The target is a bacterial DUF5655 domain-containing protein.

Target sequence: MPEKKKPLWTCPKCGHRFVTPNMWHSCSRHSLDDHFKGKAPILRKIFDRYLALAKKCGPVTVYTQKTRIIFQMRVRFAGAVVKKNWIEGGVWLKRKVEYPRFFRIESPTPRDHIHRFRLTKLEDIDNELLEFLREAYAVGCQEHLNALAADG

Starting minibinder: MLEDVKLSPEERAILEQKAQELAFSGEGLKKYTEKRPFKVKFNGREFRIYYDPSKKRFIVRARKLQ

In silico complex, binder last:
């Protein structure tokens, strides 16, 4: 029995969106360009291709924090941290996945697993990554709630 | 320690979504502790959500509302 999706709350100060009204958050505005200041131009090209790959799944809202760039639909599902020499990406899945490119998995809840990977060259933006982004995008749309009704 | 709380699929989904939002709020991990949890009332119960830094995960407890 899927729950109807609730309207999102938009913070009037920073524009971040949350399912929970008045959700506590780091309420700051940061430019995307600031994340890349003083860094090799290739990192911006890698990031732009990574975001374009995520957008193949559908619309994506991009929110920037001080050091994190977040990809969101209803909830956050992927993102990036711009490091000195690479982009550290992340995808949120409802399962743990063993895959050579995932060097770290963080599990803030029993069913939420953030898989971290490194993007160092344009060729890292590939079809294998797209498949993980599609699965994460469904989480971002909260489509896993529809599956709760279909356990038969 | 978690209480032995049976969650419906709807309750589990809502509470996991709250924990997910808290993880990305920036300071939600510090603000909500076992002594000062984030509280959600749902289905005649009060759910308390906080982050346990030793386990590196969110904990959910519940109690009946009177």
């Amino acid at each position: 029995m899927p729950e109807k999706k609730k309207p999102l709350w938009t913070c009037p100060k920073c524009g971040h969106r949350f399912v929970t009204p008045n959700m506590w958050h780091s309420c700051s505005r940061h430019s995307l360009d600031d994340h890349f200041k003083g860094k090799a131009p290739i990192l911006r090209k890698i990031f732009d291709r990574y975001l374009a790959l995520a957008k193949k799944c559908g619309p994506v809202t991009v929110y920037t924090q001080k050091t994190r760039i977040i990809f969101q639909m209803r909830v956050r599902f992927a993102g990036a941290v711009v490091k000195k020499n690479w982009i550290e990406g992340g995808v949120w899945l409802k399962r743990k996945v063993e895959y050579p490119r995932f060097f770290r998995i963080e599990s803030p809840t029993p069913r939420d697993h953030i898989h971290r990977f490194r993007l160092t060259k344009l060729e890292d933006i590939d079809n294998e990554l797209l498949e993980f982004l599609r699965e994460a995008y469904a989480v971002g749309c909260q489509e896993h709630l529809n599956a709760l009704a279909a356990d038969g | 320690m978690l209480e032995d709380v049976k969650l419906s699929p709807e309750e589990r989904a809502i509470l996991e979504q709250k924990a997910q939002e808290l993880a990305f709020s920036g300071e939600g991990l510090k603000k909500y502790t076992e002594k000062r949890p984030f509280k959600v009332k749902f289905n005649g119960r009060e759910f308390r959500i906080y982050y346990d830094p030793s386990k590196k995960r969110f904990i959910v407890r519940a109690r009946k509302l009177q």

Every structure and binding effect described here is a computed prediction, and none is an experimental measurement.

## Candidate 1

We begin with Gln20Arg in the binder's first helix, and predicted binding is reduced. The glutamine lies against the target's Val75 and Trp92 and hydrogen-bonds to the Arg76 backbone. Arginine yields no reliable pose; perhaps a positive charge is unwelcome beside these nonpolar side chains. The starting design remains the template, our best design so far.

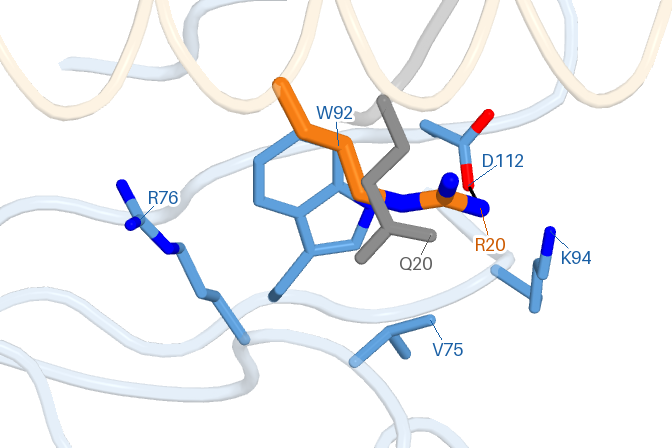
Gln20Arg near the target's Val75, Arg76 and Trp92, with the old side chain gray, the new one orange and target residues blue. Here and below, any dashes link polar atoms that lie close in one sampled model; only those that persist from model to model count as bonds in the text.

## Candidate 2

Tyr32Leu, in a binder loop, gives a predicted gain and becomes the template. Both side chains touch the target's Trp24. With leucine, the binder's Leu22 also reaches that ring as its Lys31 leaves, and its Glu27 hydrogen-bonds to the target's Thr67. A smaller side chain may let the neighbors settle more closely.

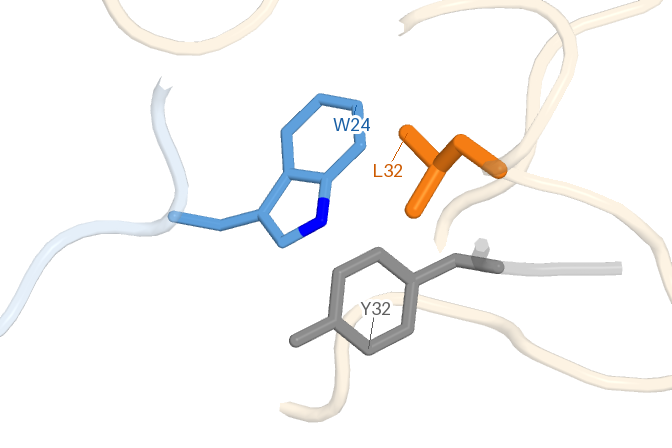
Tyr32Leu beside the target's Trp24.

## Candidate 3

Lys18His with Glu21Leu is a far poorer predicted binder. Both original residues hydrogen-bond to the target's Thr20, and the glutamate also bonds to the backbone of that loop. Leucine's side chain cannot make such bonds, but with two mutations and no dependable pose, we cannot assign the blame.

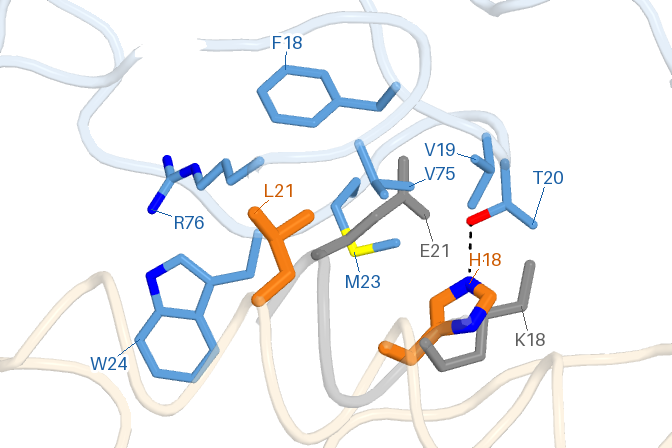
Lys18His and Glu21Leu near the target's Phe18, Val19, Thr20 and Met23.

## Candidate 4

Together, Leu29Asn and Phe58Leu are predicted to destabilize the complex. Binder position 29, in the second helix, still touches the target's Trp24, now with a polar group. Strand position 58 keeps its backbone hydrogen bond to the target's Pro108 but stops packing against it. Either weakening of nonpolar contact could be responsible.

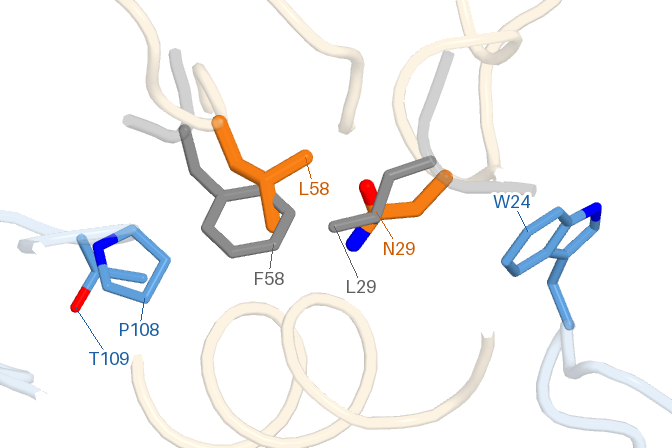
Leu29Asn and Phe58Leu with the target's Trp24, Pro108 and Thr109.

## Candidate 5

With Leu32Phe, predicted binding is reduced. Phenylalanine still meets the target's Trp24, but the arrangement seen with tyrosine returns: the binder's Lys31 replaces its Leu22 against that ring, and the hydrogen bonds to the target's Thr67 disappear. This suggests that tyrosine's drawback is its ring more than its hydroxyl.

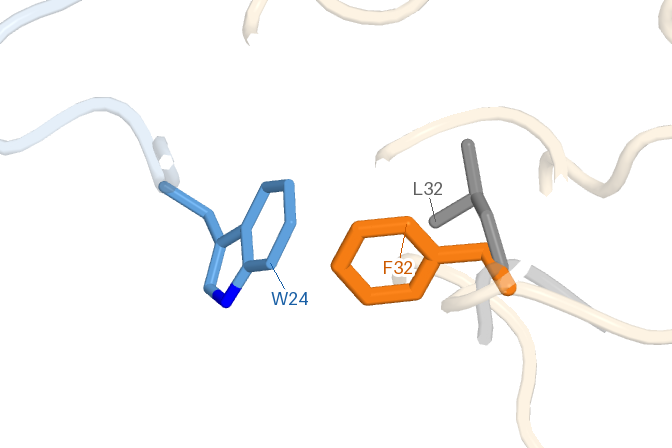
Leu32Phe next to the target's Trp24.

## Candidate 6

Leu32Trp brings a predicted loss. The tryptophan touches the target's Trp24, while the binder's Leu22 and Leu29 both lose hold of it. All three aromatics trail leucine here, plausibly because they crowd the other residues gathering around Trp24.

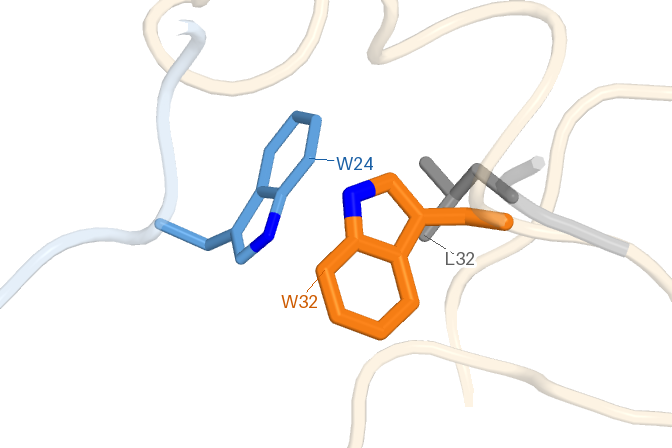
Leu32Trp alongside the target's Trp24.

## Candidate 7

Gln20Ser sharply reduces predicted binding. The template's glutamine rests on the target's Val75 and Trp92, and serine is probably too short to cover that surface. No trustworthy pose emerges to confirm this.

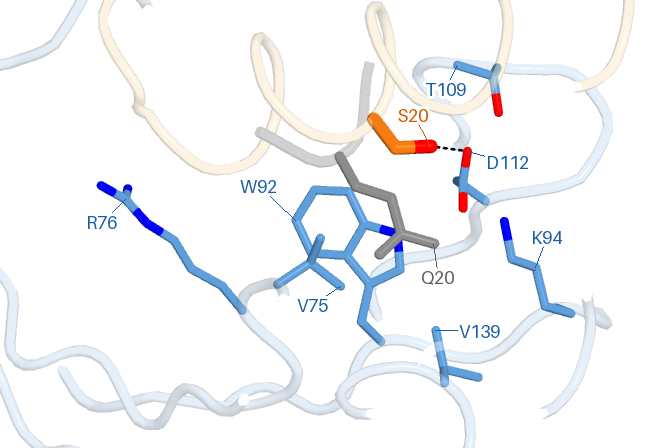
Gln20Ser near the target's Val75, Arg76 and Trp92.

## Candidate 8

Glu21Asp plus Ser25Thr makes a poorer predicted binder, and the pose shifts. Aspartate trades the hydrogen bonds to the target's Val19 and Thr20 for a salt bridge with Arg76. Threonine gives up serine's contacts with the target's Trp24, His25 and Ser26 and only grazes Arg68 and Arg116. Shortening one side chain or branching the other could each disturb the fit.

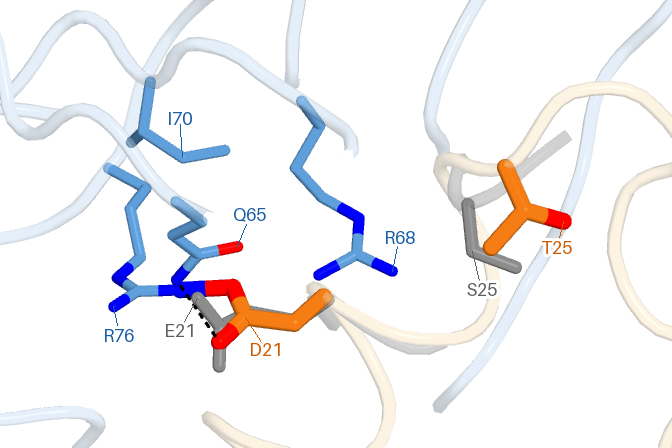
Glu21Asp and Ser25Thr near the target's Gln65, Arg68 and Arg76, with the old binder overlaid on the new pose.

## Candidate 9

Pro9Ala with Gln20Met produces a large predicted gain, and both enter the template. Neither residue at binder position 9 makes steady target contact. Methionine keeps the target's Trp92, leaves Val75, and reaches Pro108, Asp112 and Ile114.

A long, flexible, uncharged side chain seems to suit this site, consistent with the arginine and serine results. Still, replacing proline may help the binder's helix, so methionine cannot take sole credit.

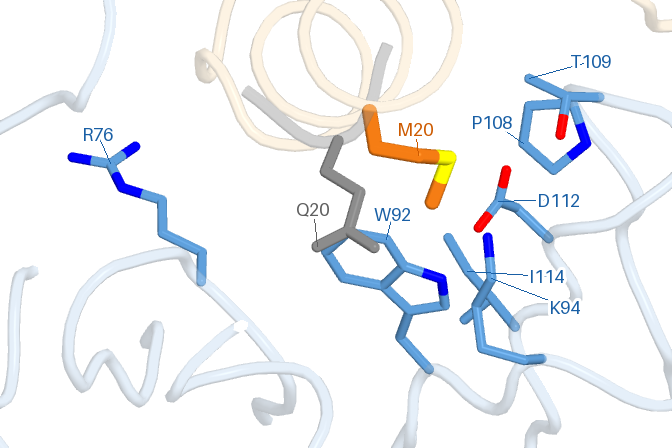
Gln20Met among the target's Trp92, Pro108, Asp112 and Ile114.

## Candidate 10

Glu21Gln leaves predicted binding essentially unchanged, so we keep the template. Glutamine loses the bonds to the backbone of the target's Val19 and Thr20, but still hydrogen-bonds to Thr20 and touches Met23 and Val75. The negative charge appears dispensable when length and polarity are preserved.

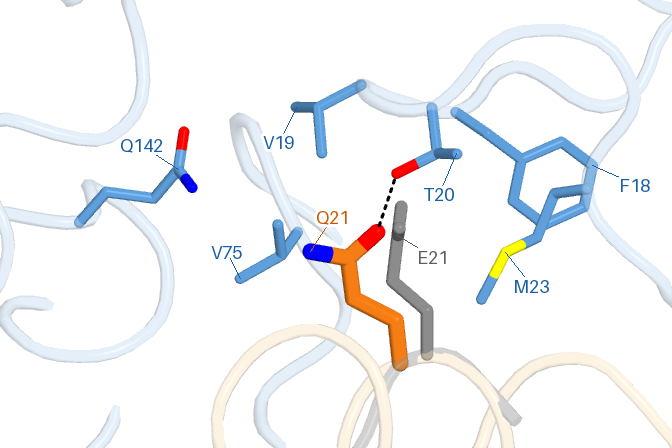
Glu21Gln with the target's Val19, Thr20, Met23 and Val75.

## Candidate 11

Glu27Asp, in the binder's second helix, gives a predicted loss. Glutamate lies along the target's Trp24, His25 and Ser26, whereas aspartate only brushes this region. The charge is the same, so shorter reach may matter in this template, as may aspartate's weaker preference for helices.

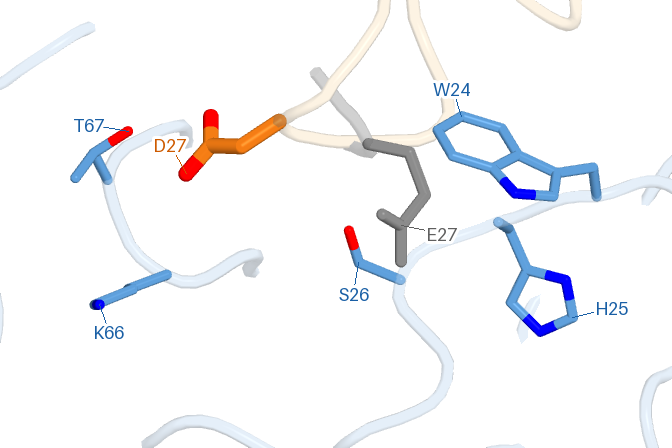
Glu27Asp near the target's Trp24, His25 and Ser26.

## Candidate 12

Ser25Glu, in the loop after the binder's first helix, improves predicted binding and joins the template. Serine bonds to the target's Ser26 and Gln65 through its backbone. Glutamate hydrogen-bonds to both through its side chain, stays against Trp24, and forms a salt bridge with Arg76. Pairing a long acidic side chain with that arginine is the likely benefit.

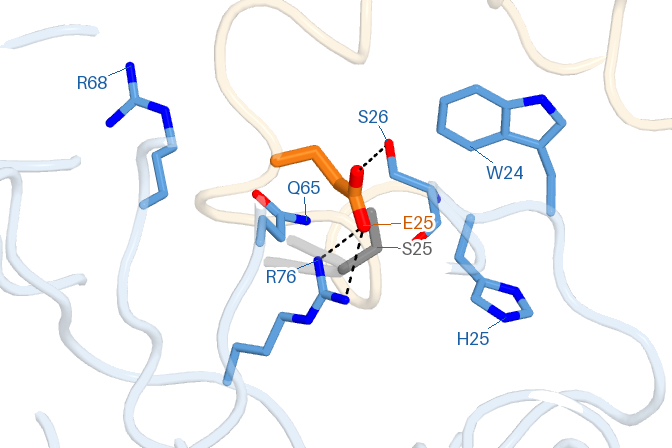
Ser25Glu with the target's Trp24, Ser26, Gln65 and Arg76, the old binder overlaid on the new pose.

## Candidate 13

Combining Glu21Gln and Glu27Asp makes no appreciable difference to predicted binding, and neither is kept. Glutamine moves from the target's Val19 and Thr20 to Val75 and Arg76, finding new hydrogen bonds. The binder's Glu27 now scarcely touches the target, which may explain why shortening it is tolerated this time.

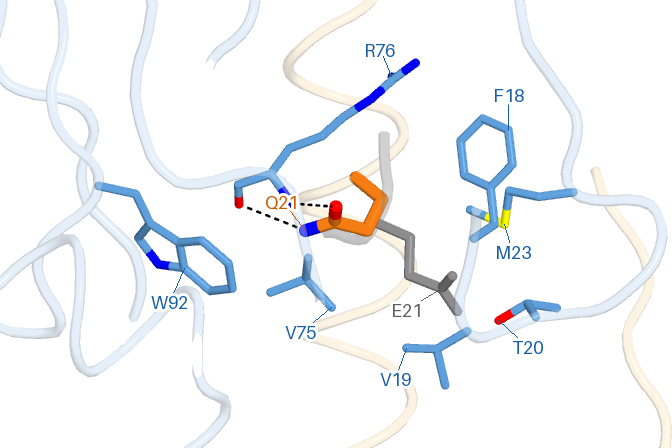
Glu21Gln with the target's Val19, Thr20, Val75 and Arg76.

## Candidate 14

Gln17Tyr with Phe38Tyr is predicted to destabilize the complex substantially. Helix position 17 leaves the target's Leu145 for Val19 and a hydrogen bond to Gln142. Strand position 38 keeps the target's Met23 and Trp24 but loses Thr20 and Asn22. The added hydroxyl may fit poorly against that loop, though the two effects cannot be separated.

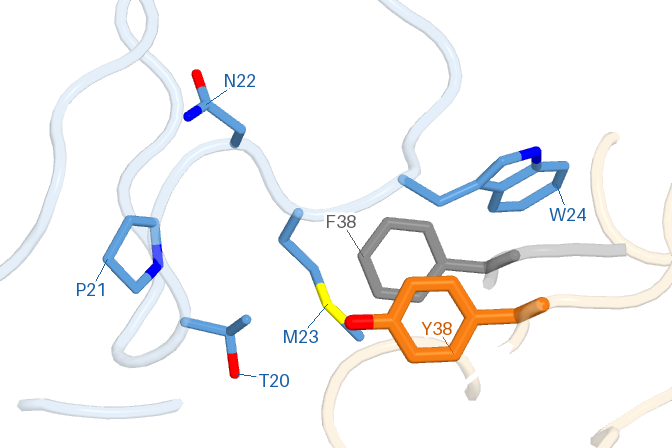
Phe38Tyr beside the target's loop from Thr20 to Trp24.

## Candidate 15

For Ala13His with Gln17Tyr, predicted binding is reduced. Histidine reaches the target's Leu145 and Leu148, where alanine has no steady contact, and tyrosine adds Val75 and Gln142. Meanwhile, the binder's Ala23 loses its backbone bond to the target's Arg76. The extra bulk may gain contacts at the edge by disturbing the center.

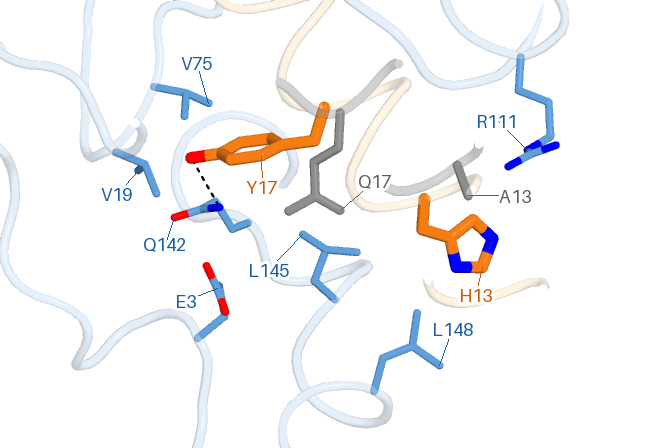
Ala13His and Gln17Tyr with the target's Val75, Gln142, Leu145 and Leu148.

## Candidate 16

Glu16Val causes a large predicted loss. This glutamate in the binder's first helix rests against the target's Thr109 and forms a salt bridge with Arg111. Valine cannot pair with that charge and is less suited to a helix. Either could matter, but there is no convincing pose to inspect.

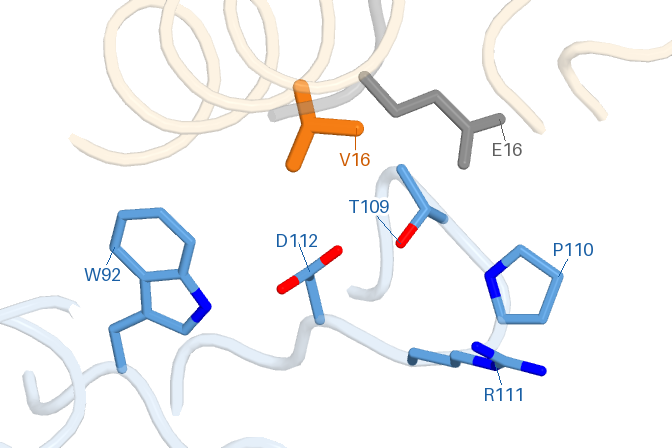
Glu16Val near the target's Thr109, Arg111 and Asp112.

## Candidate 17

Glu21Gln, alone on the current template, leaves predicted binding about where it was and is not adopted. Glutamine again exchanges the target's Val19 and Thr20 for Val75 and hydrogen bonds with Arg76. The two arrangements appear roughly equivalent.

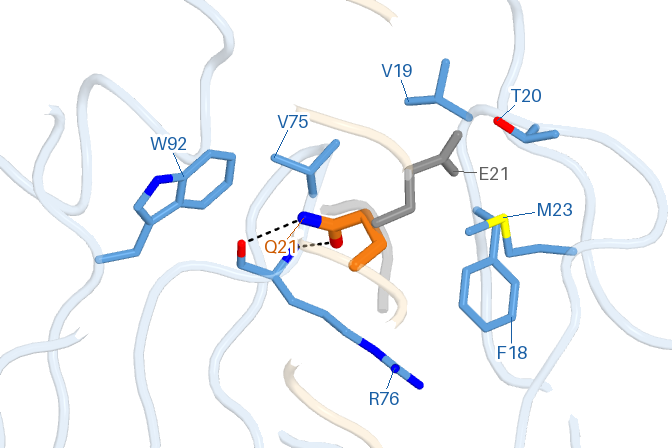
Glu21Gln near the target's Val19, Thr20, Val75 and Arg76.

## Candidate 18

Gln17Tyr together with Glu21Gln is a much poorer predicted binder. Tyrosine leaves the target's Leu145, touches Val19 and Val75, and bonds to the Val19 backbone, while glutamine turns to Arg76. The binder's Glu16 and Met20 both lose the target's Thr109. Because Glu21Gln alone is neutral, the tyrosine is implicated, at least in this pairing; its bulk may unseat the helix.

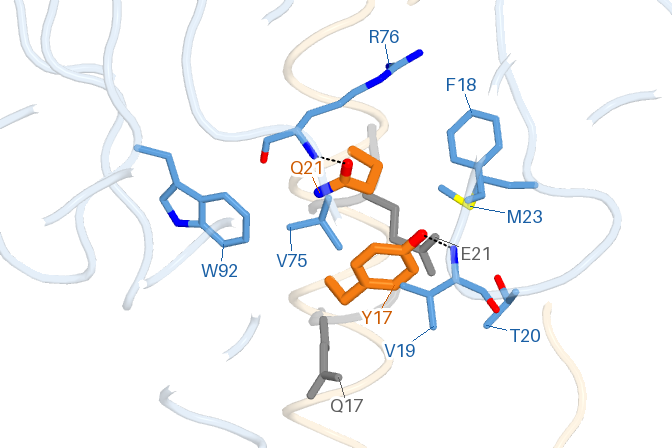
Gln17Tyr and Glu21Gln with the target's Val19, Thr20, Val75 and Arg76.

## Candidate 19

With Glu27Leu, predicted binding is reduced. Glutamate only grazes the target's Arg68, and leucine makes similarly faint contact with Trp24, Ser26 and Arg68. Elsewhere, the binder's Ala23 loses its bond to the target's Arg76. The contacts at position 27 itself do not explain the loss.

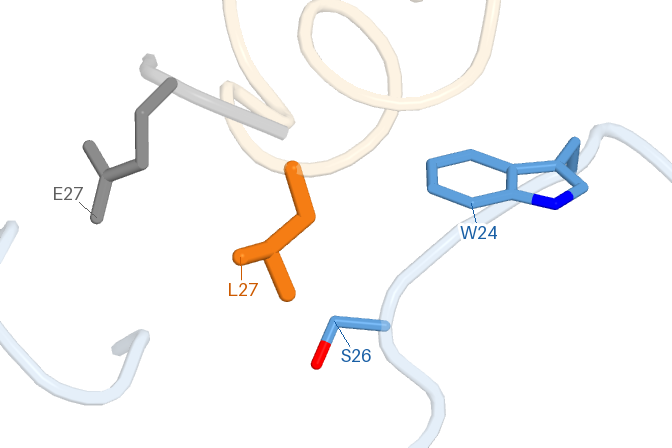
Glu27Leu near the target's Trp24 and Ser26, with the old binder overlaid on the new pose.

## What the target wants

The best design is candidate 12, carrying Pro9Ala, Gln20Met, Ser25Glu and Tyr32Leu. It is a far better predicted binder than the starting design, with a confidently modelled interface.

Final minibinder: MLEDVKLSAEERAILEQKAMELAFEGEGLKKLTEKRPFKVKFNGREFRIYYDPSKKRFIVRARKLQ

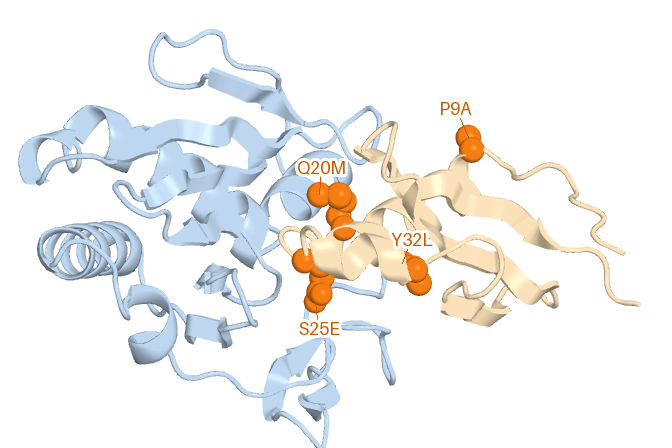
The whole final complex, with the target pale blue, the binder pale orange and the side chains that differ from the start as orange spheres.

The predictions favor nonpolar packing in two places. Around the target's Trp92, the binder supplies a long, uncharged Met20, introduced together with Ala9, and Phe24, which lies across the target's strands and is never varied here. Around the target's Trp24, it supplies Leu22, Phe38 and Leu32, where leucine beats every aromatic tried. Beyond these patches, the binder's Phe58 rests on the target's Pro108.

They also favor long acidic side chains at binder positions 16 and 25, facing the target's Arg111 and Arg76. The binder's Lys18 and Glu21 hold the target's Thr20, although glutamine serves about equally well at 21. Glutamate remains the safest choice at 27, despite its slight contact.

The predictions argue against arginine or serine at binder position 20, valine at 16, leucine at 27 and aromatic rings at 32. Tyrosine at 17 loses in every combination tried, even as it makes new contacts. Added bulk seems worthwhile on this target only when the neighboring residues can keep their own hold.